A tryptophan in a surface loop is the landmark of this site on a DUF5012 domain-containing protein from Bacteroidia. Its broad ring lies among tyrosines, with aspartates and arginines nearby. The binder is a 77-residue minibinder that meets the site with two helices.

Target sequence: MKKILYSILVCLSFVFGACDKSTDDTSKVTYFVTLEREGDEKIVIEKGQPYVEPGYYAEMNGEDITSSVQIKGNVDVNTPGIYNLVYAAYNEDGFAKTFTRTVYVADNTASPLQSGIYTVAEGSKRTLPSVVAFSGYEIIILQLEPGIFYISDFLGGWYDQRTGYGPDYAMVGKFKLNDDNTITHVESNVAGWGDSMDQMTNTSLDPTTGTLKWTVDYAGQLSFDIIVKK

Starting binder: QEEREELREDLKELEKFVLETFKELKKFIKKAIKKSKNPKFKKKLEKILKELKILRHLVLGLLIDLLEEVEEEERRR

In silico complex, binder last:
């Protein structure tokens, strides 16, 4: 009895874990697909520069299936913006492995604020409801029009990266760079909560170092002091 | 040690529960605002929505800080 029950449990585990979920009169083997991104997940280029695909690799049952990878999306290198490329490799049953690569095309108008990947610097903190220092997270700042910038996370990666809630909890938005090297909030949104910041204050760009600072007041009782460097 | 690992997992589940619950509360209240024909009730519902946003972030802030403390103690071993 014990051996029979153990055999049944092993068979059920094998069926659920390794092979077809059903057994009909034909044997079906579901092959797992692997799909590997080559190169960076996030790429920043200037308007008018070519997009050079870094590559990818896909395999199923020991066979290289890279030529069958489907790519959804495109990059218009002549239009500043954010372009998502979705790569998919399928098995015979239509199950896919996917990854996304994001290409950021920056406006090329000269600016004291460079487009690119910024790192949240020491001195950054959530100041309300209590002071918690954080640094090291990466965000994107991207000129879209002369003096108008996209920013991937006004909160410096606090919810997206530090807590690991993911990109829906980044505060995505836009700001204007003023002639006096301050910045002005244009728009912001946390997609996961459907809200925006209360206000932005204490803004400055240090043009000698490229250091950008701001404070976000959020949800009535929260405040974030953010410092970023390239 | 075993109790600490259980606490961490329970706190992660609570964090996820809080995130999902406030999402559903917001959806429900927004639907009620859309249906309301009484400006007074609509204004009160909008105030409730604002207070829920504040409460969500305070609760999450406490959970985030506690989870980091628990995870730090796990690394010291």

All structures and binding outcomes here are computational estimates, and none has been measured.

That tryptophan is the target's Trp193, touched at the outset by binder residues Leu19 and Lys26 of the first helix and Arg56, His57 and Leu60 of the second. Each step edits the current lead, initially the starting binder, and is compared with it.

The first step puts tyrosine in place of Lys53, and predicted binding is weaker. The lysine, on the second helix, forms a salt bridge with the target's Asp195. Tyrosine still touches Asp195 and adds a hydrogen bond to the backbone of target Ala219, while binder His57 gains one to Asp195. These neutral contacts apparently do not repay the lost charge pair.

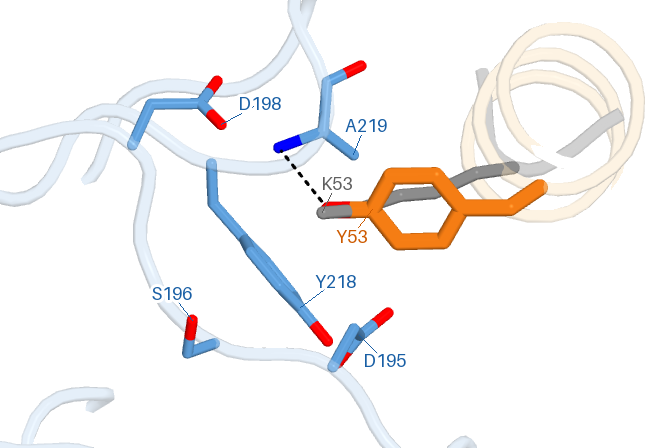
Tyrosine in place of Lys53 near Asp195 and Ala219, with the old side chain gray, the new one orange and target residues blue. Dashes in these pictures mark polar contacts in a single prediction; the text follows the consensus of the predictions, so the two can differ.

Isoleucine in place of Leu19 leaves predicted binding about the same. Leucine rests against the target's Tyr165 and Trp193, whereas isoleucine reaches Tyr165 and Tyr169. Trading one aromatic neighbor for another seems an even exchange, and Leu19 stays.

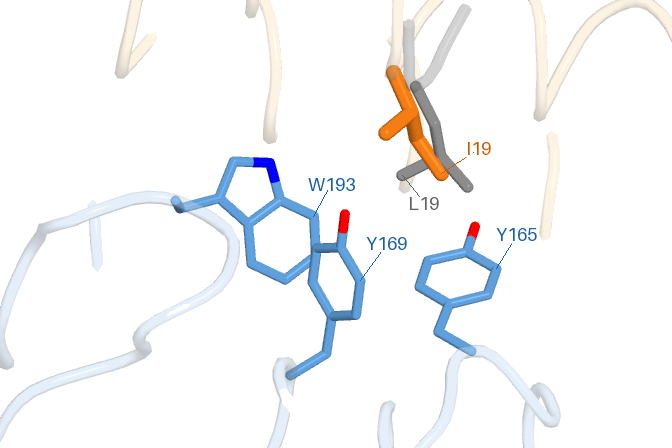
Isoleucine in place of Leu19, with the target's Tyr165, Tyr169 and Trp193.

With leucine in place of His57 and threonine in place of Asp65, the design is expected to be a far weaker binder. His57 normally hydrogen-bonds to the target's Tyr159 amid Trp193, Tyr218, Ala219 and Leu222, and Asp65 pairs with target Arg126. Leucine cannot make that hydrogen bond, and threonine has no charge. The variant has no reliably modelled placement, and the blame cannot be divided between the edits.

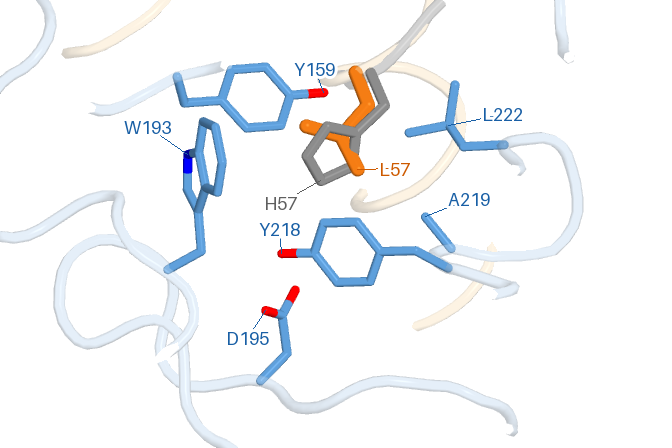
Leucine in place of His57, laid onto the earlier pose among Tyr159, Trp193, Tyr218 and Leu222.

Next come alanine in place of Glu15 and lysine in place of Arg56, which together are predicted to weaken binding greatly. Glu15, on the first helix, lies against the target's Tyr165 and hydrogen-bonds to it. Arg56 both leans on Trp193 and pairs with Asp195. Alanine removes the polar group, while lysine keeps the charge but lacks arginine's flat end. No dependable arrangement emerges to show what becomes of these contacts.

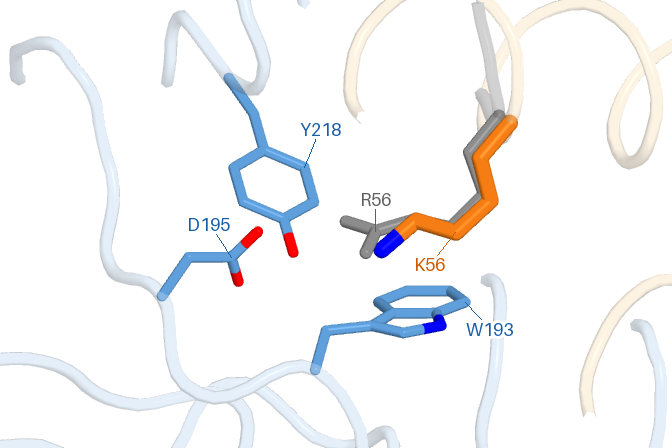
Lysine in place of Arg56, with the target's Trp193, Asp195 and Tyr218.

Threonine in place of Ile54 makes little difference to predicted binding. Both branched side chains touch the target's Gln221, and threonine adds a hydrogen bond to the backbone of Ala219. That bond may merely offset the smaller nonpolar surface, so the current lead keeps isoleucine.

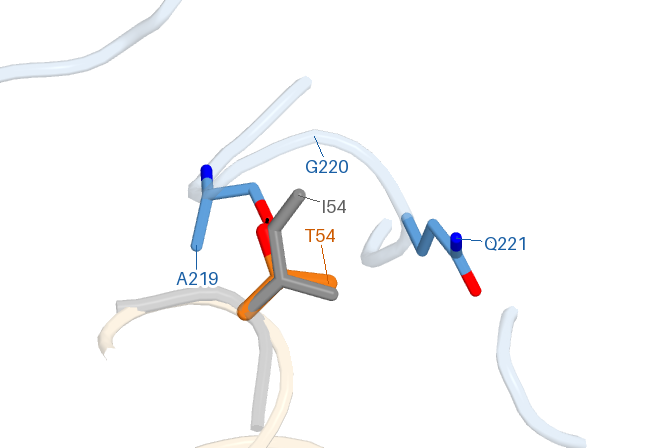
Threonine in place of Ile54 beside the target's Ala219, Gly220 and Gln221.

Alanine in place of Glu15, now on its own, is predicted to bind far more weakly. Again the binder's position is uncertain. A methyl group cannot hydrogen-bond to the target's Tyr165 and offers its ring little surface, which suggests that this contact helps anchor the first helix. This edit is enough to account for the earlier paired result, leaving the effect of lysine at 56 unknown.

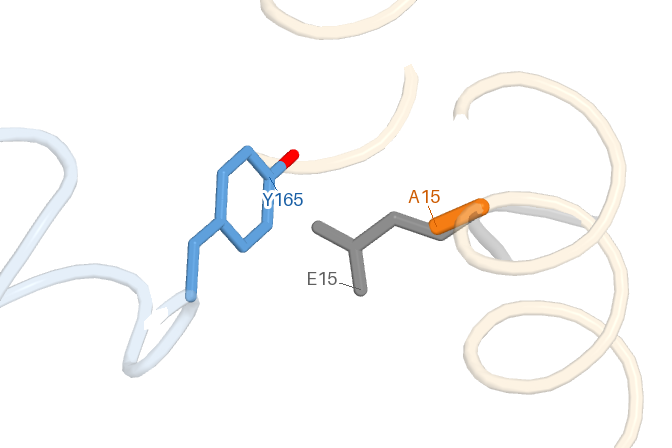
Alanine in place of Glu15, laid onto the earlier pose next to Tyr165.

For glutamate in place of Asp65, predicted binding is essentially unchanged. The longer acid gives up the salt bridge with the target's Arg126. It instead touches Pro129 and Val132 and hydrogen-bonds to Ser130, including its backbone, while binder Leu62 also meets Pro129. This loop seems to accommodate an acid in either arrangement, and Asp65 remains.

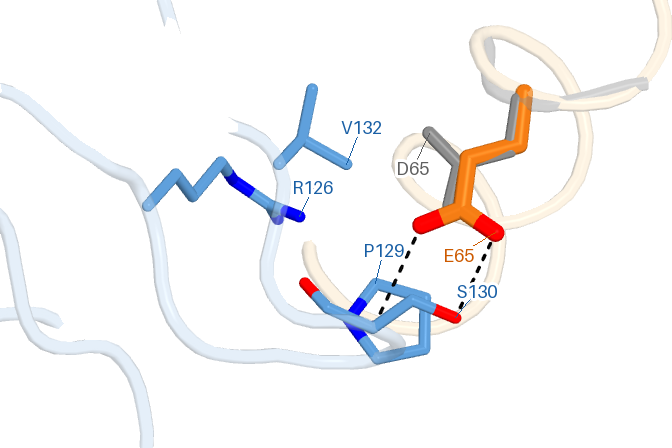
Glutamate in place of Asp65, with the target's Arg126, Pro129, Ser130 and Val132.

Glutamine in place of Lys53, combined with arginine in place of Asp65, is expected to give a weaker binder. Glutamine stays against the target's Asp195 without a salt bridge. Arginine only grazes Ser130 and cannot pair with the like-charged Arg126, and binder Ile64 loses touch with target Tyr159. Either lost charge pair could contribute.

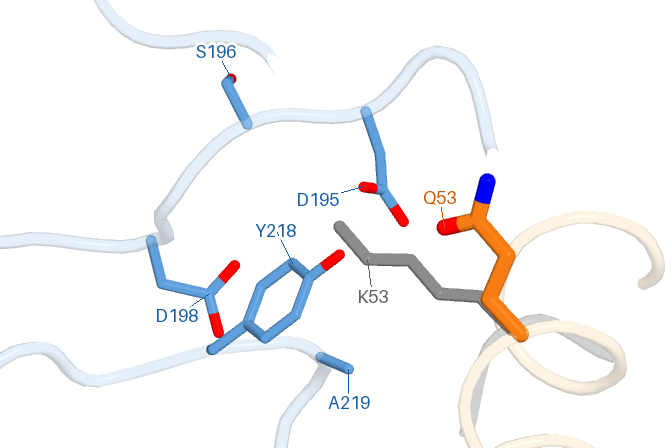
Glutamine in place of Lys53 near the target's Asp195, Ser196 and Asp198.

Predicted binding is also weaker with leucine in place of Lys53 and tryptophan in place of Arg56. Leucine touches the target's Trp193 and Asp195, but the new tryptophan finds no lasting partner. Although binder Phe22 and Lys26 now settle against Trp193, Asp195 is left without its salt bridges. Added nonpolar contact seems a poor substitute for positive charge beside this acid.

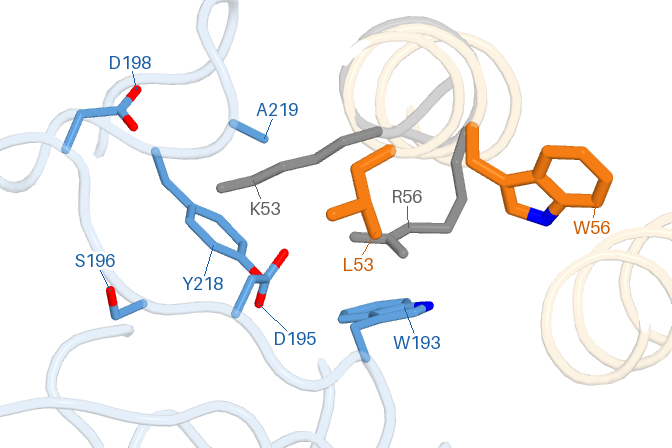
Leucine in place of Lys53 and tryptophan in place of Arg56, around Trp193 and Asp195.

Methionine in place of Leu58 and leucine in place of Ile64 are together predicted to weaken binding. Position 58 only brushes the target with either side chain. Ile64 fits against the target's Tyr159 and Thr163, whereas leucine retains only Thr163, and the binder shifts. Isoleucine's shape may suit this spot better, though the step does not separate the edits.

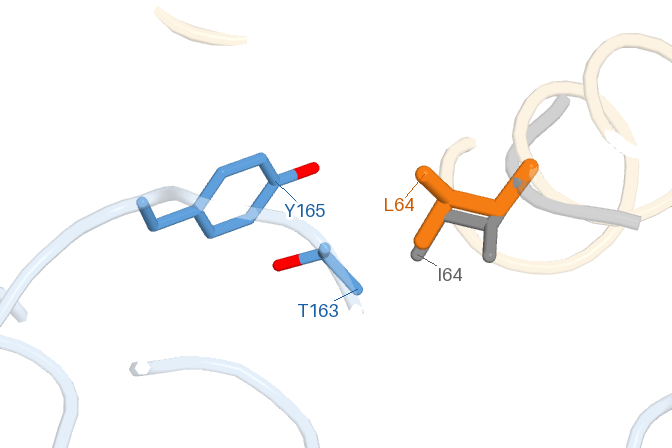
Leucine in place of Ile64 near Thr163 and Tyr165, with the old binder laid onto the new pose.

Arginine in place of Lys26 is expected to bind about as well as the current lead. Lysine hydrogen-bonds to the backbone of the target's Trp193. Arginine extends this bonding to Gly194 and lies against both residues. The contacts do not explain why this brings no gain, and the edit is not kept.

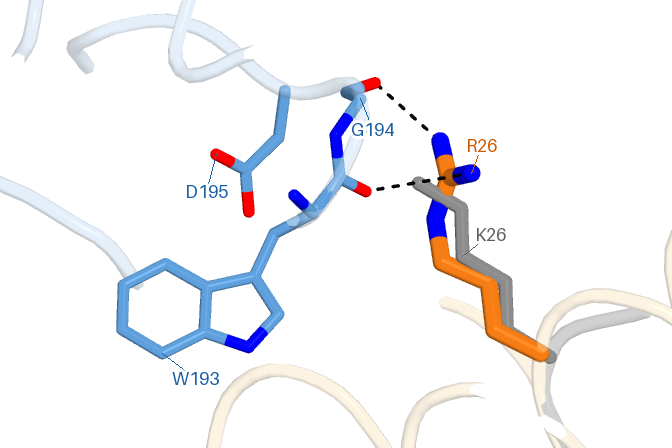
Arginine in place of Lys26 along the target's Trp193, Gly194 and Asp195.

With arginine in place of both Glu15 and Leu19, predicted binding is far weaker. The original pair supplies a hydrogen bond to the target's Tyr165 and nonpolar contact with Tyr165 and Trp193. Long, positive side chains a helical turn apart may crowd this aromatic patch, but the modelled complex is too uncertain to confirm it.

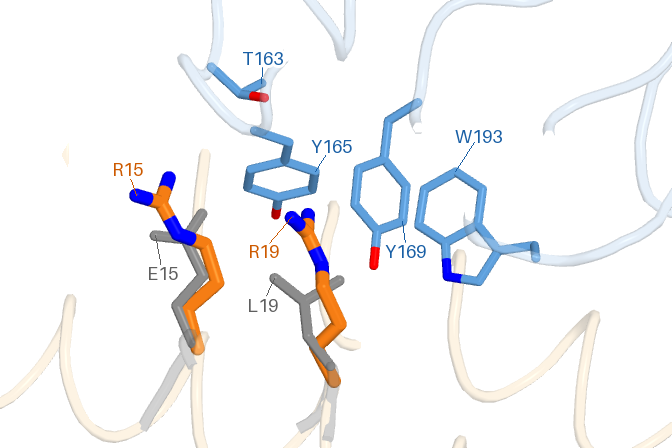
Arginines in place of Glu15 and Leu19, laid onto the earlier pose near Tyr165, Tyr169 and Trp193.

Arginine in place of Lys53, with aspartate in place of Glu68, is predicted to strengthen binding. Arginine keeps the salt bridge to the target's Asp195, adds one to Asp198, hydrogen-bonds to the Ser196 backbone and touches Ala219. The shorter acid at 68 preserves the pairing with target Arg162. Arginine's broad, charged tip is a plausible source of the gain, though neither edit is tested alone. Both enter the current lead.

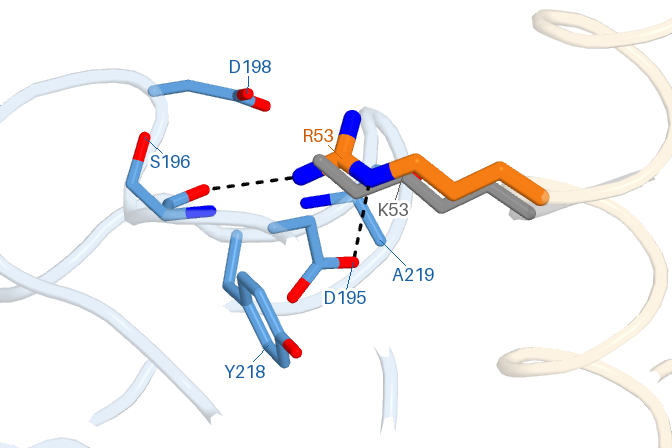
Arginine in place of Lys53, with the target's Asp195, Ser196, Asp198 and Ala219.

On that background, glutamine in place of Glu15 is expected to make a stronger binder. Like glutamate, it lies against the target's Tyr165 and hydrogen-bonds to it. Nearby, binder Leu19 gains contact with Tyr169, and Leu60 with Tyr165. The position seems to need reach and a polar tip rather than charge, and a neutral amide may be easier to bury beside the ring. Gln15 is carried forward.

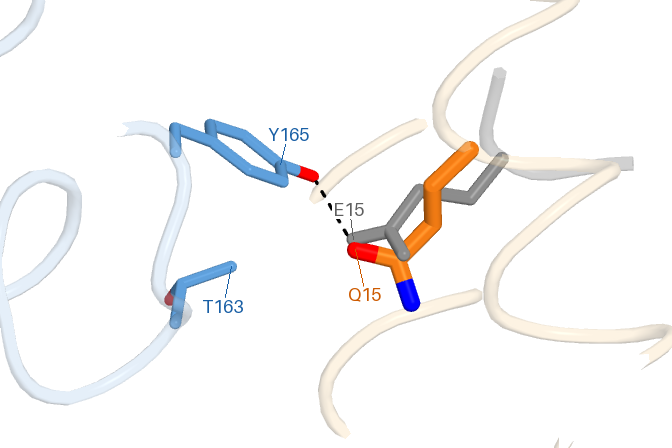
Glutamine in place of Glu15 beside the target's Thr163 and Tyr165.

With glutamine in place of His57, the design is predicted to bind more tightly. In the current lead, the histidine hydrogen-bonds to the target's Asp195 and Tyr218, no longer to Tyr159. Glutamine bonds to Tyr159 instead while staying against Trp193, Tyr218, Ala219 and Leu222, and binder Leu62 gains contact with Pro129. A flexible amide may fit this aromatic pocket better than a rigid ring, and the edit is kept.

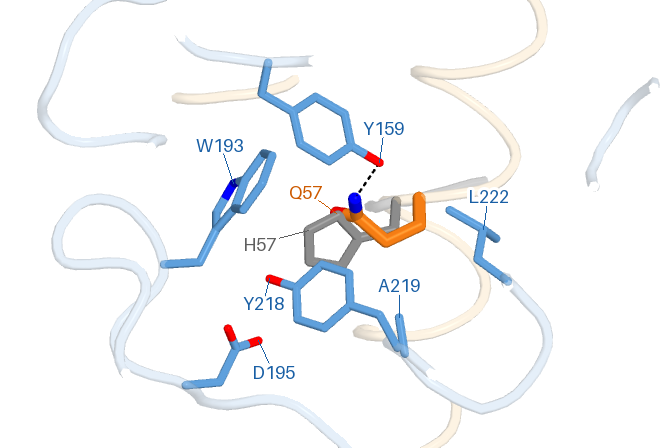
Glutamine in place of His57 among the target's Tyr159, Trp193, Asp195, Tyr218 and Leu222.

This is the best design of the run, carrying Gln15, Arg53, Gln57 and Asp68. Its interface is modelled with confidence, and its predicted binding is far stronger than that of the starting binder.

Final binder: QEEREELREDLKELQKFVLETFKELKKFIKKAIKKSKNPKFKKKLEKILKELRILRQLVLGLLIDLLDEVEEEERRR

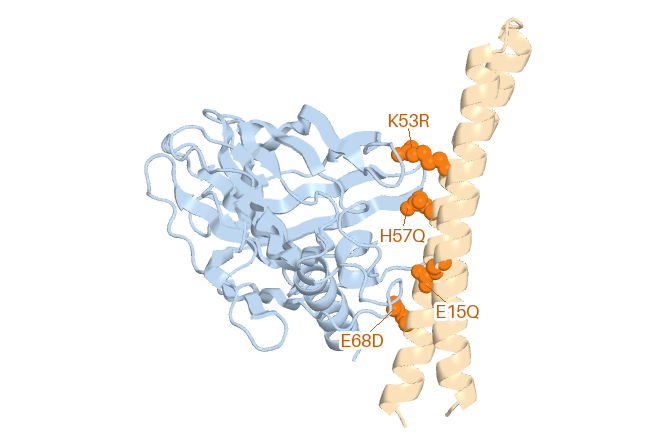
The final complex, with the target pale blue, the binder pale orange and the side chains that differ from the start as orange spheres.

The predictions favor a binder that covers the target's aromatic rings while meeting their polar groups. Glutamine is preferred at binder position 15, against Tyr165, and at 57, between Tyr159 and Trp193. Aliphatic side chains at 19, 60 and 64 supply the surrounding nonpolar contact. The favored design sets arginines at 53 and 56 against Asp195, with the former also reaching Asp198, and acids at 65 and 68 opposite Arg126 and Arg162. Positions 19, 26, 54 and 65 tolerate the alternatives tried singly, without a predicted gain.

The clearest things to avoid are alanine at 15 and loss of positive charge at 53. Arginines at 15 and 19, tryptophan at 56, leucine at 57 or 64, and a nonacidic residue at 65 are also suspect, though the predictions count against them only in combined edits.